The target was a phage integrase N-terminal SAM-like domain-containing protein from Campylobacterales, possibly a single domain of it.

Target sequence: MEVKKKLLDIVREKVRFKHYSISTERTYIHWIKHYIFFHNKKHPIEMGKIQIEEFLTYLAVEKHVAPTTQNQAFSAILFLYKEVLGIDLTNENIQALRAQERKHIPVVLTKDEVKKVIENINGIYNLLNFRT

Starting minibinder sequence: SPVKELVEFLSQFMYKDEIIDLVLESLNDIEKELNEKGDIKGISKEDRERILELIKSFKEYLKEQQQ

Predicted complex (target, then binder):
Amino acid sequence: MEVKKKLLDIVREKVRFKHYSISTERTYIHWIKHYIFFHNKKHPIEMGKIQIEEFLTYLAVEKHVAPTTQNQAFSAILFLYKEVLGIDLTNENIQALRAQERKHIPVVLTKDEVKKVIENINGIYNLLNFRT
Amino acid sequence: SPVKELVEFLSQFMYKDEIIDLVLESLNDIEKELNEKGDIKGISKEDRERILELIKSFKEYLKEQQQ
Repeated sequence: MEVKKKLLDIVREKVRFKHYSISTERTYIHWIKHYIFFHNKKHPIEMGKIQIEEFLTYLAVEKHVAPTTQNQAFSAILFLYKEVLGIDLTNENIQALRAQERKHIPVVLTKDEVKKVIENINGIYNLLNFRT
Repeated sequence: SPVKELVEFLSQFMYKDEIIDLVLESLNDIEKELNEKGDIKGISKEDRERILELIKSFKEYLKEQQQ
């Protein structure tokens, strides 16, 4: 009606309905936010197996998260689809590159990655500079 | 504008300060990578410093938009 619940509010309500801990609620909200932000152009209901695999692989390869952390993210996303969106993905054989135990992995920015950073920052400044 | 469209899109799912936190986290990651890599191919030291200054200014602006 006049006040529309945010998707994350629905997630909070469903986690609480299931009697999960507040720690689980915080973890699920954290990963669902990052999943949505990572894909940033599609509603989660339009996404599925491929988008989940891309995000989980990103966590392993780029963010270097531990295996248990990657599993937490996966659990949070499955909860979003099943309990909030009504989509059961358990039969989808979701395959992502598995996180390794933490090792020091050198990160090297390419010329294209730096150029993309500059373009994103300039785009943000242009939006904000249109203030009255 | 791409950034305005991003904020409007994300507003369906979460509140403004949650969106700002995600953007700040991304900016912090970029800043950390730029600081940890001394020489970046194809980027002068002056350009890298300019990028870092832009990131810092934008982070300050975003923090002013929060409680």

All structures and binding changes described here came from computational prediction, and none was observed experimentally.

The variant Val3Ile/Phe13Tyr/Leu22Met/Ile55Leu ranked worse than the starting design, which remained the parent sequence. In the binder's first helix, Tyr13 kept the ring contacts with target Leu7, Ile36, His43 and Pro44 and added a hydrogen bond to His43, but lost the backbone bond to Leu7. Ile3 lost target Leu127, while Met22 and Leu55 kept their predecessors' partners. The new hydrogen bond may not have made up for these losses.

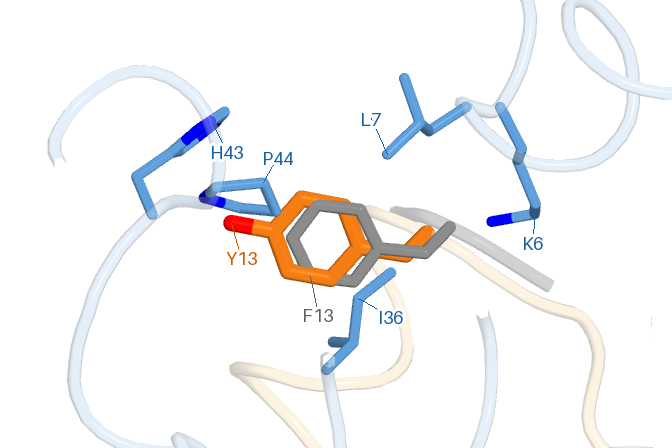
Phe13Tyr beside target Leu7, Ile36, His43 and Pro44, with the old side chain in gray, the new one in orange and target residues in blue. Here and below, any dashes link polar atoms that lie close in one sampled model; a bond that most other predictions lack is treated as absent in the text.

With Lys4Phe/Tyr15Phe, predicted affinity decreased sharply, and the binder could not be placed reliably. Lys4 had rested against target Leu127. Tyr15, in the loop after the first helix, had touched target Lys6 and hydrogen-bonded to Asp9. Phenylalanine lacks the hydroxyl for such a bond, but the effects of the two mutations could not be separated.

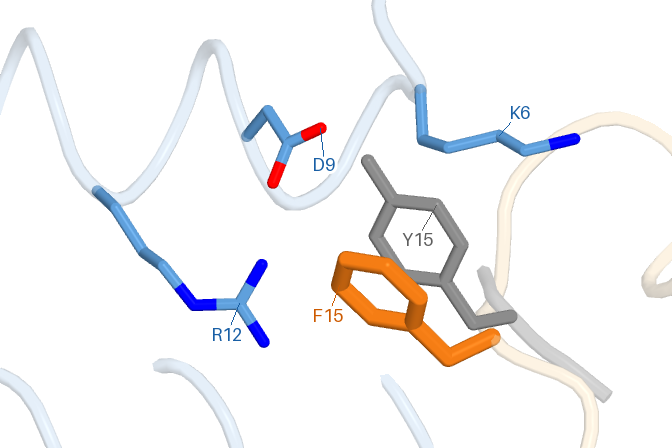
Tyr15Phe near target Lys6, Asp9 and Arg12, with the variant overlaid on the parent's pose.

Leu10Gln/Gln12Ser/Leu22Ile/Ile40Arg was a far poorer predicted binder, with no dependable binding geometry. In the parent sequence, Leu10 and Leu22 had both lain against target Phe37, Ile40 had met target Leu109, and Gln12 had only grazed the surface. Making two hydrophobic contacts polar while moving the branch point at position 22 could have weakened several sites at once.

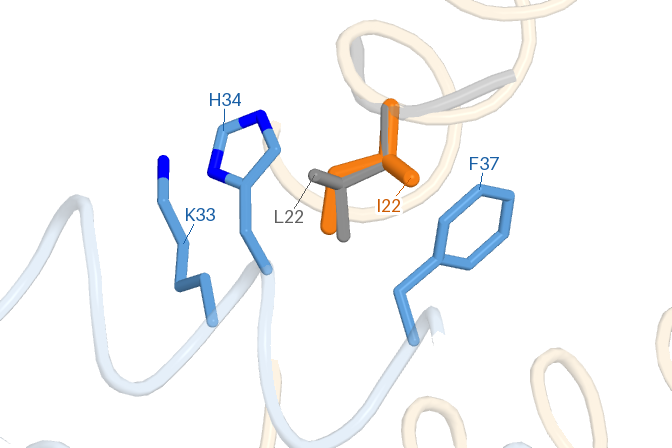
Leu22Ile near target Lys33, His34 and Phe37, superimposed on the parent's pose.

Computed binding went down with Glu25Val/Asp29Asn/Lys37Ala/Phe58Pro. The binder's second helix lost its hydrogen bond to target His34, its salt bridge to Lys63 and its hold on Val107 through Leu109. In the third helix, Phe58 had covered target Ile124, Tyr125 and Leu128, whereas Pro58 reached only Ile121. Proline also tends to disrupt helices, which might explain why binder Ile55 and Tyr61 lost their contacts.

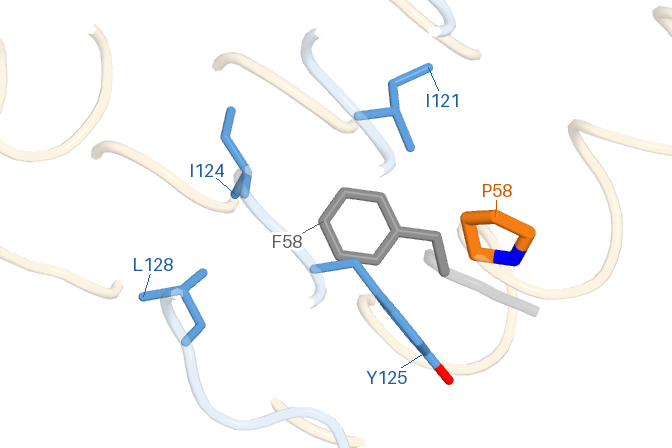
Phe58Pro with target Ile121, Ile124, Tyr125 and Leu128.

Lys4Asp/Tyr15Val/Glu25Lys/Asp29Trp was predicted to diminish binding greatly, and its placement on the target was uncertain. It reversed the charges at binder positions 4 and 25, removed the Tyr15 ring from beside target Lys6 and Asp9, and replaced the acidic partner of target Lys63 with a bulky aromatic. Any of these could have contributed.

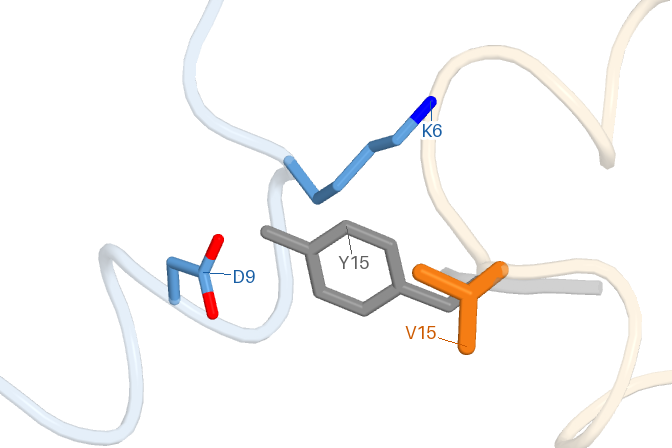
Tyr15Val near target Lys6 and Asp9, laid over the parent's pose.

Lys4Tyr/Phe13Tyr/Tyr15Asn/Glu33Ile ranked worse than the parent sequence. Tyr4 still met target Leu127, Ile33 added target Val107, and Tyr13 bonded to target His43 while keeping the backbone pairing intact. The shorter Asn15, however, lost target Asp9 and only brushed Lys6, and binder Tyr61 left target Leu128. With gains and losses mixed, the contacts gave no clear cause.

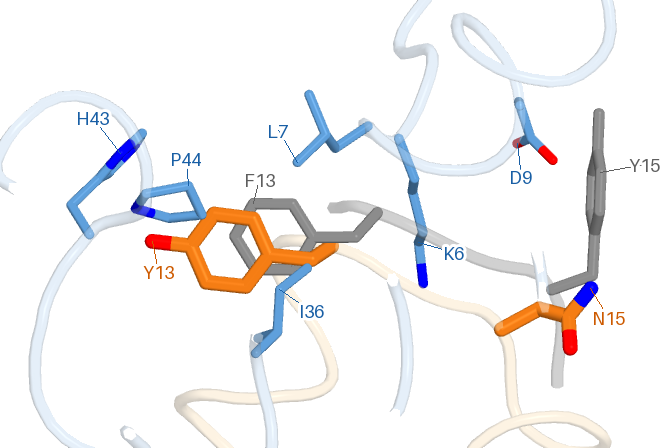
Phe13Tyr and Tyr15Asn among target Lys6, Leu7, Asp9, Ile36, His43 and Pro44.

For Val3Ile/Leu22Phe/Tyr61Trp, computed binding fell steeply, and no trustworthy complex emerged. Each mutation enlarged a side chain already in contact: Val3 with target Gly123, Ile124 and Leu127, Leu22 with Lys33, His34 and Phe37, and Tyr61 with Leu128. The combined bulk may have been hard to fit, although that did not rule out any one substitution.

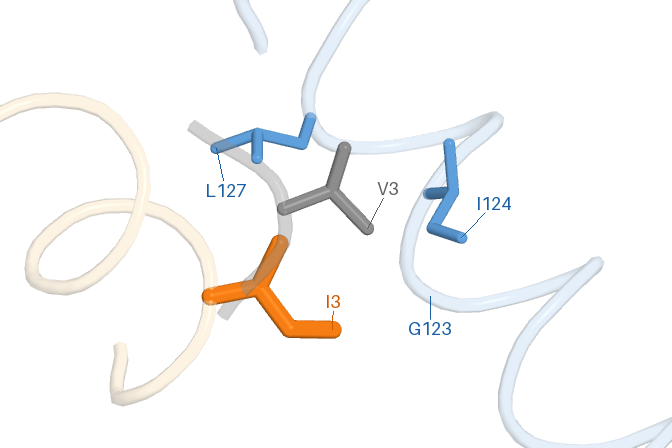
Val3Ile beside target Gly123, Ile124 and Leu127.

Phe13Tyr/Met14Leu/Glu18Tyr/Glu25Asp ranked far worse, leaving the binding mode unresolved. Besides altering the ring at position 13, it put a branched residue where flexible Met14 had lain against target Leu8 and Lys33. It also removed the charge with which Glu18 had paired with target Arg12 and shortened the side chain bonded to target His34. The damage may have accumulated across these neighboring sites.

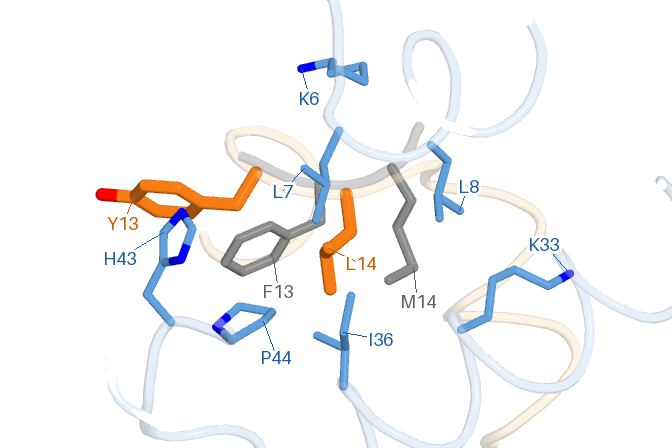
Phe13Tyr and Met14Leu near target Leu7, Leu8, Lys33, Ile36 and His43, overlaid on the parent's pose.

Leu6Lys/Phe58Trp caused a large decrease in predicted affinity. Lys6 still touched target Asn40, but the larger Trp58 lay against target Ile121 and Tyr125 and gave up Ile124 and Leu128. Binder Val3 and Lys4 also lost target Ile124 and Leu127, respectively, and binder Lys37 lost its bond to the target Val107 backbone. Poorer coverage of the target's hydrophobic C-terminal helix was a plausible cause.

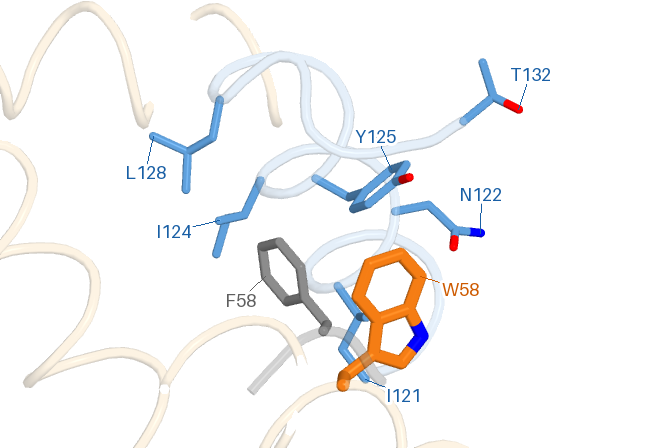
Phe58Trp against target Ile121, Ile124, Tyr125 and Leu128.

The variant Gln12Asp/Asp29Met was a poorer predicted binder. Met29 touched target Lys63 but could not form the salt bridge that aspartate had made. Asp12, like the glutamine before it, barely reached the target, yet neighboring Phe13 lost its backbone hydrogen bond to target Leu7. Either lost polar interaction could have mattered.

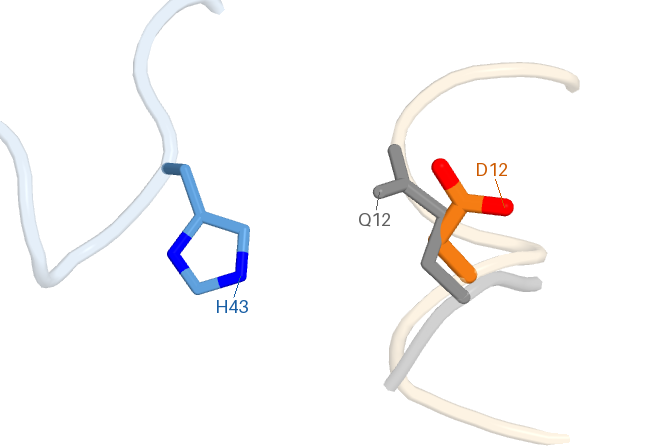
Gln12Asp near target His43.

Predicted affinity increased with Val3Ile/Ile19Ala/Ile30Arg/Asp47Glu, which became the parent sequence. The binder shifted on the target. Ile30 had touched target Val117, whereas Arg30 lay against Tyr125 and Leu128, an arrangement suited to arginine's long aliphatic stem. Glu47 formed a salt bridge with target Arg131, where the shorter aspartate had made no stable contact, and binder Leu6 gained target Phe37.

Ile3 only skimmed target Leu127, and position 19 stayed off the interface. The new arrangement apparently outweighed the loss of the bonds from binder Glu25 and Asp29 to target His34 and Lys63, though no single mutation could be credited.

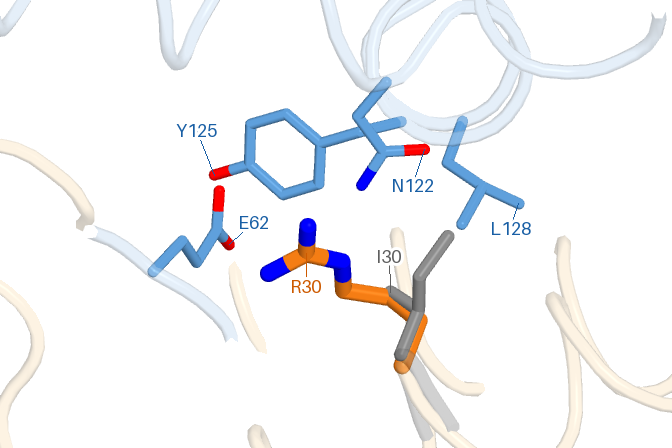
Ile30Arg with target Glu62, Asn122, Tyr125 and Leu128, the old binder being overlaid on the new pose.

Phe9Leu/Glu47Gln was predicted to diminish binding relative to this new parent sequence. The Phe9 ring had spanned target Asn40, Lys41 and Lys42, but leucine reached only Asn40. Neutral Gln47 lost the salt bridge to target Arg131 and, as the binder moved again, bonded to the backbone of target Leu109. Both the smaller side chain and the missing charge were possible causes.

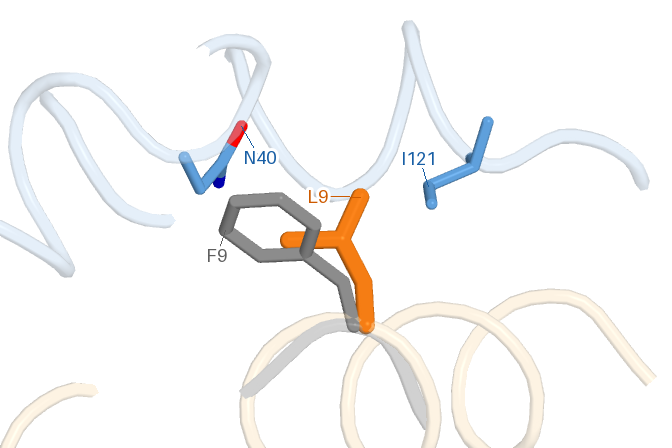
Phe9Leu with target Asn40 and Ile121, showing the old binder superimposed on the new pose.

Lys32Arg/Ile51Gln was a better predicted binder and was carried forward. Position 32 made no lasting target contact with either residue. In the third helix, Ile51 had scarcely reached target Leu128, while the longer Gln51 settled against it, and binder Arg50 gained a hydrogen bond to the Leu128 backbone. Glutamine may have suited this edge of the hydrophobic patch because its methylenes can touch leucine while its amide stays solvated.

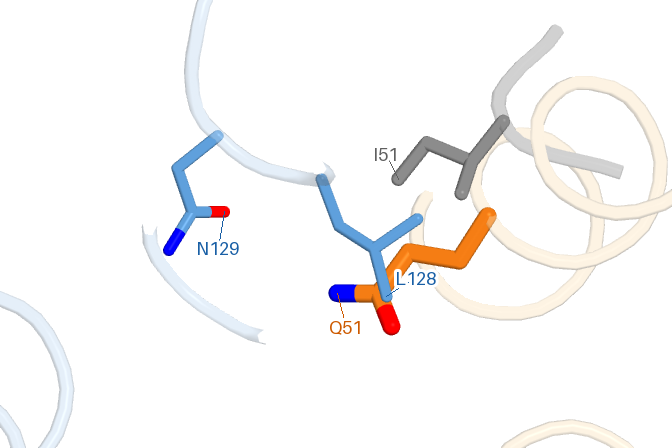
Ile51Gln beside target Leu128 and Asn129.

Computed binding dropped far below that of the parent sequence with Leu6Asp/Arg30His/Arg50Leu/Gln51Asn. The binder shifted, and positions 30, 50 and 51 all left target Leu128: His30 had no consistent partner, Leu50 met Val114, and Asn51 bonded to the Leu109 backbone. Asp6 put a charge against target Phe37, and binder Pro2 and Ile3 lost target Leu127. New polar contacts with target Lys41 and His34 apparently could not compensate.

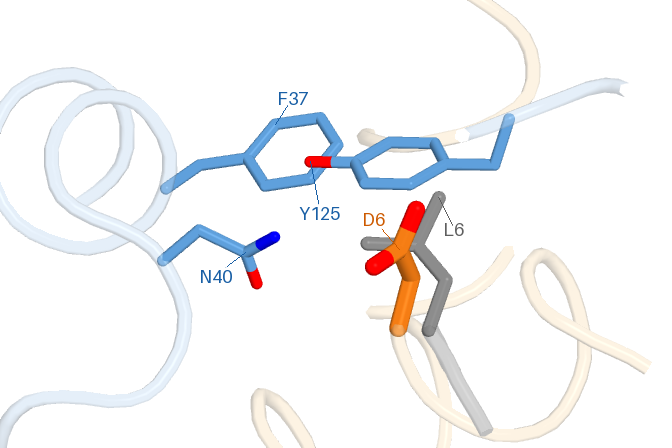
Leu6Asp with target Phe37, Asn40 and Tyr125, the old binder being laid over the new pose.

Tyr15Glu/Leu22Phe left predicted affinity essentially unchanged, and the parent sequence was kept. Glu15 gave up tyrosine's contacts with target Lys6 and Asp9 and brought a like charge close to Asp9. Phe22 kept leucine's partners, target Lys33, His34 and Phe37. A favorable ring at position 22 might have offset a penalty at 15, or both mutations might have mattered little.

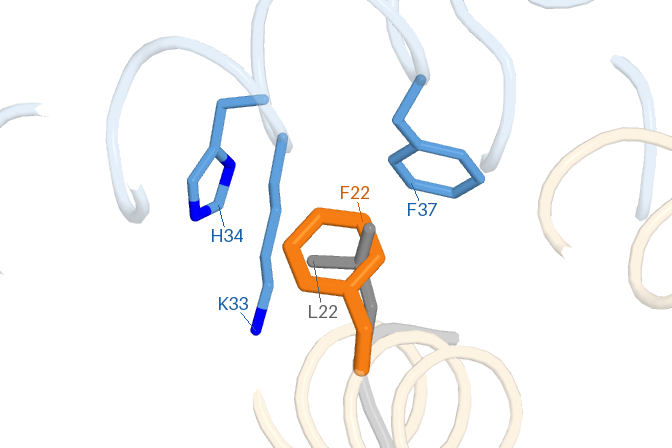
Leu22Phe against target Lys33, His34 and Phe37.

Phe13Ser/Met14Asp ranked far worse and could not be positioned with confidence. Phe13 had fitted among target Leu7, Ile36, His43 and Pro44, with Met14 alongside on Leu8 and Lys33. Serine and aspartate offer little nonpolar surface, so the pair probably removed a hydrophobic anchor that also supported the backbone pairing with target Leu7 and Leu8.

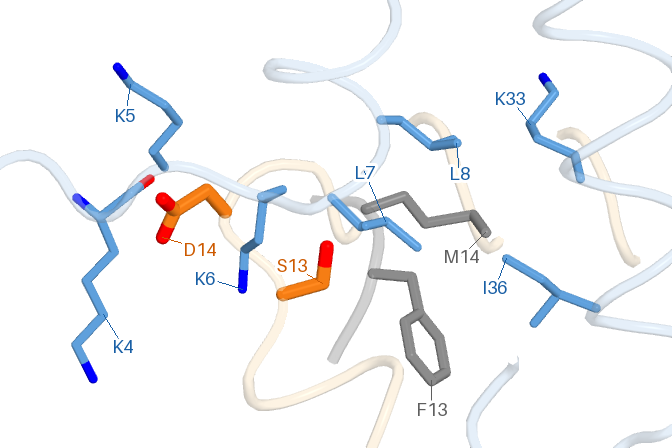
Phe13Ser and Met14Asp near target Lys6, Leu7, Leu8, Lys33 and Ile36, overlaid on the parent's pose.

Leu22Phe/Ser26Val/Ser57Glu was predicted to boost binding and replaced the parent sequence. Phe22 again lay against target Lys33, His34 and Phe37. Ser26 had touched only target Phe37, whereas the nonpolar Val26 reached both Phe37 and Ile124. Position 57 stayed away from the target. Binder Leu6 gained target Leu127 but lost Asn40, and Pro2 and Leu10 lost target Leu127 and Phe37, respectively. Better hydrophobic filling around Phe37 was a likely explanation, although no mutation was tested alone.

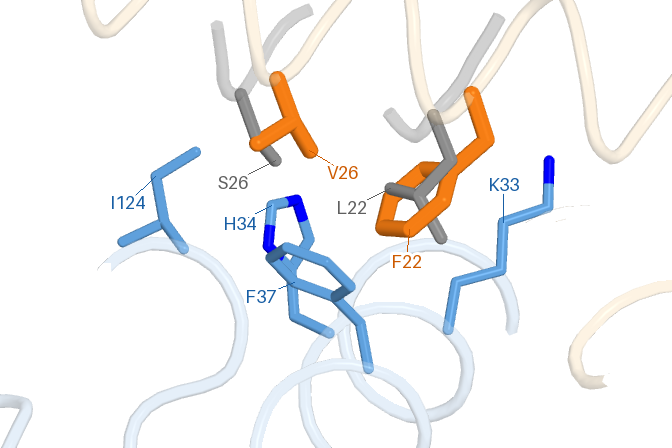
Leu22Phe and Ser26Val with target Lys33, His34, Phe37 and Ile124.

That variant was the best overall and ranked far better than the starting design, with a confidently predicted interface. It carried Val3Ile/Ile19Ala/Leu22Phe/Ser26Val/Ile30Arg/Lys32Arg/Asp47Glu/Ile51Gln/Ser57Glu.

Final sequence: SPIKELVEFLSQFMYKDEAIDFVLEVLNDRERELNEKGDIKGISKEERERQLELIKEFKEYLKEQQQ

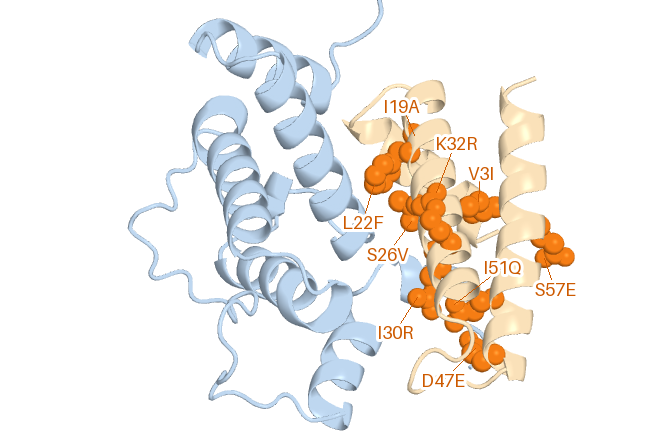
The final complex, with the target in pale blue, the binder in pale orange and the side chains that differ from the start as orange spheres.

Taken together, the predictions favored a binder that covered both the target's N-terminal region and its hydrophobic C-terminal helix. On the N-terminal side, they favored Phe13 among target Leu7, Ile36, His43 and Pro44, with its backbone bonded to Leu7 and Leu8. It was flanked by Met14 on target Leu8 and Lys33 and by aromatic Phe9 across target Asn40 to Lys42. Acidic Glu18 paired with target Arg12 and Lys33, and Glu33 with target Lys63.

Around target Phe37, the favored side chains were nonpolar: Leu6, Phe22 and Val26, with Leu6 and Val26 also reaching target Leu127 and Ile124, respectively. Target Leu128 was best surrounded by hydrophobic Leu54, Ile55 and Phe58 together with long polar Arg30 and Gln51, while Arg50 bonded to its backbone.

The predictions argued against small polar residues at binder positions 13 and 14, a charge at 6, proline or tryptophan at 58, and shorter residues at 30, 50 and 51. Tyrosine at 13 never appeared in an improved variant, despite its extra hydrogen bond. Because every variant combined mutations, these preferences were inferred from groups of changes and were not established for single residues.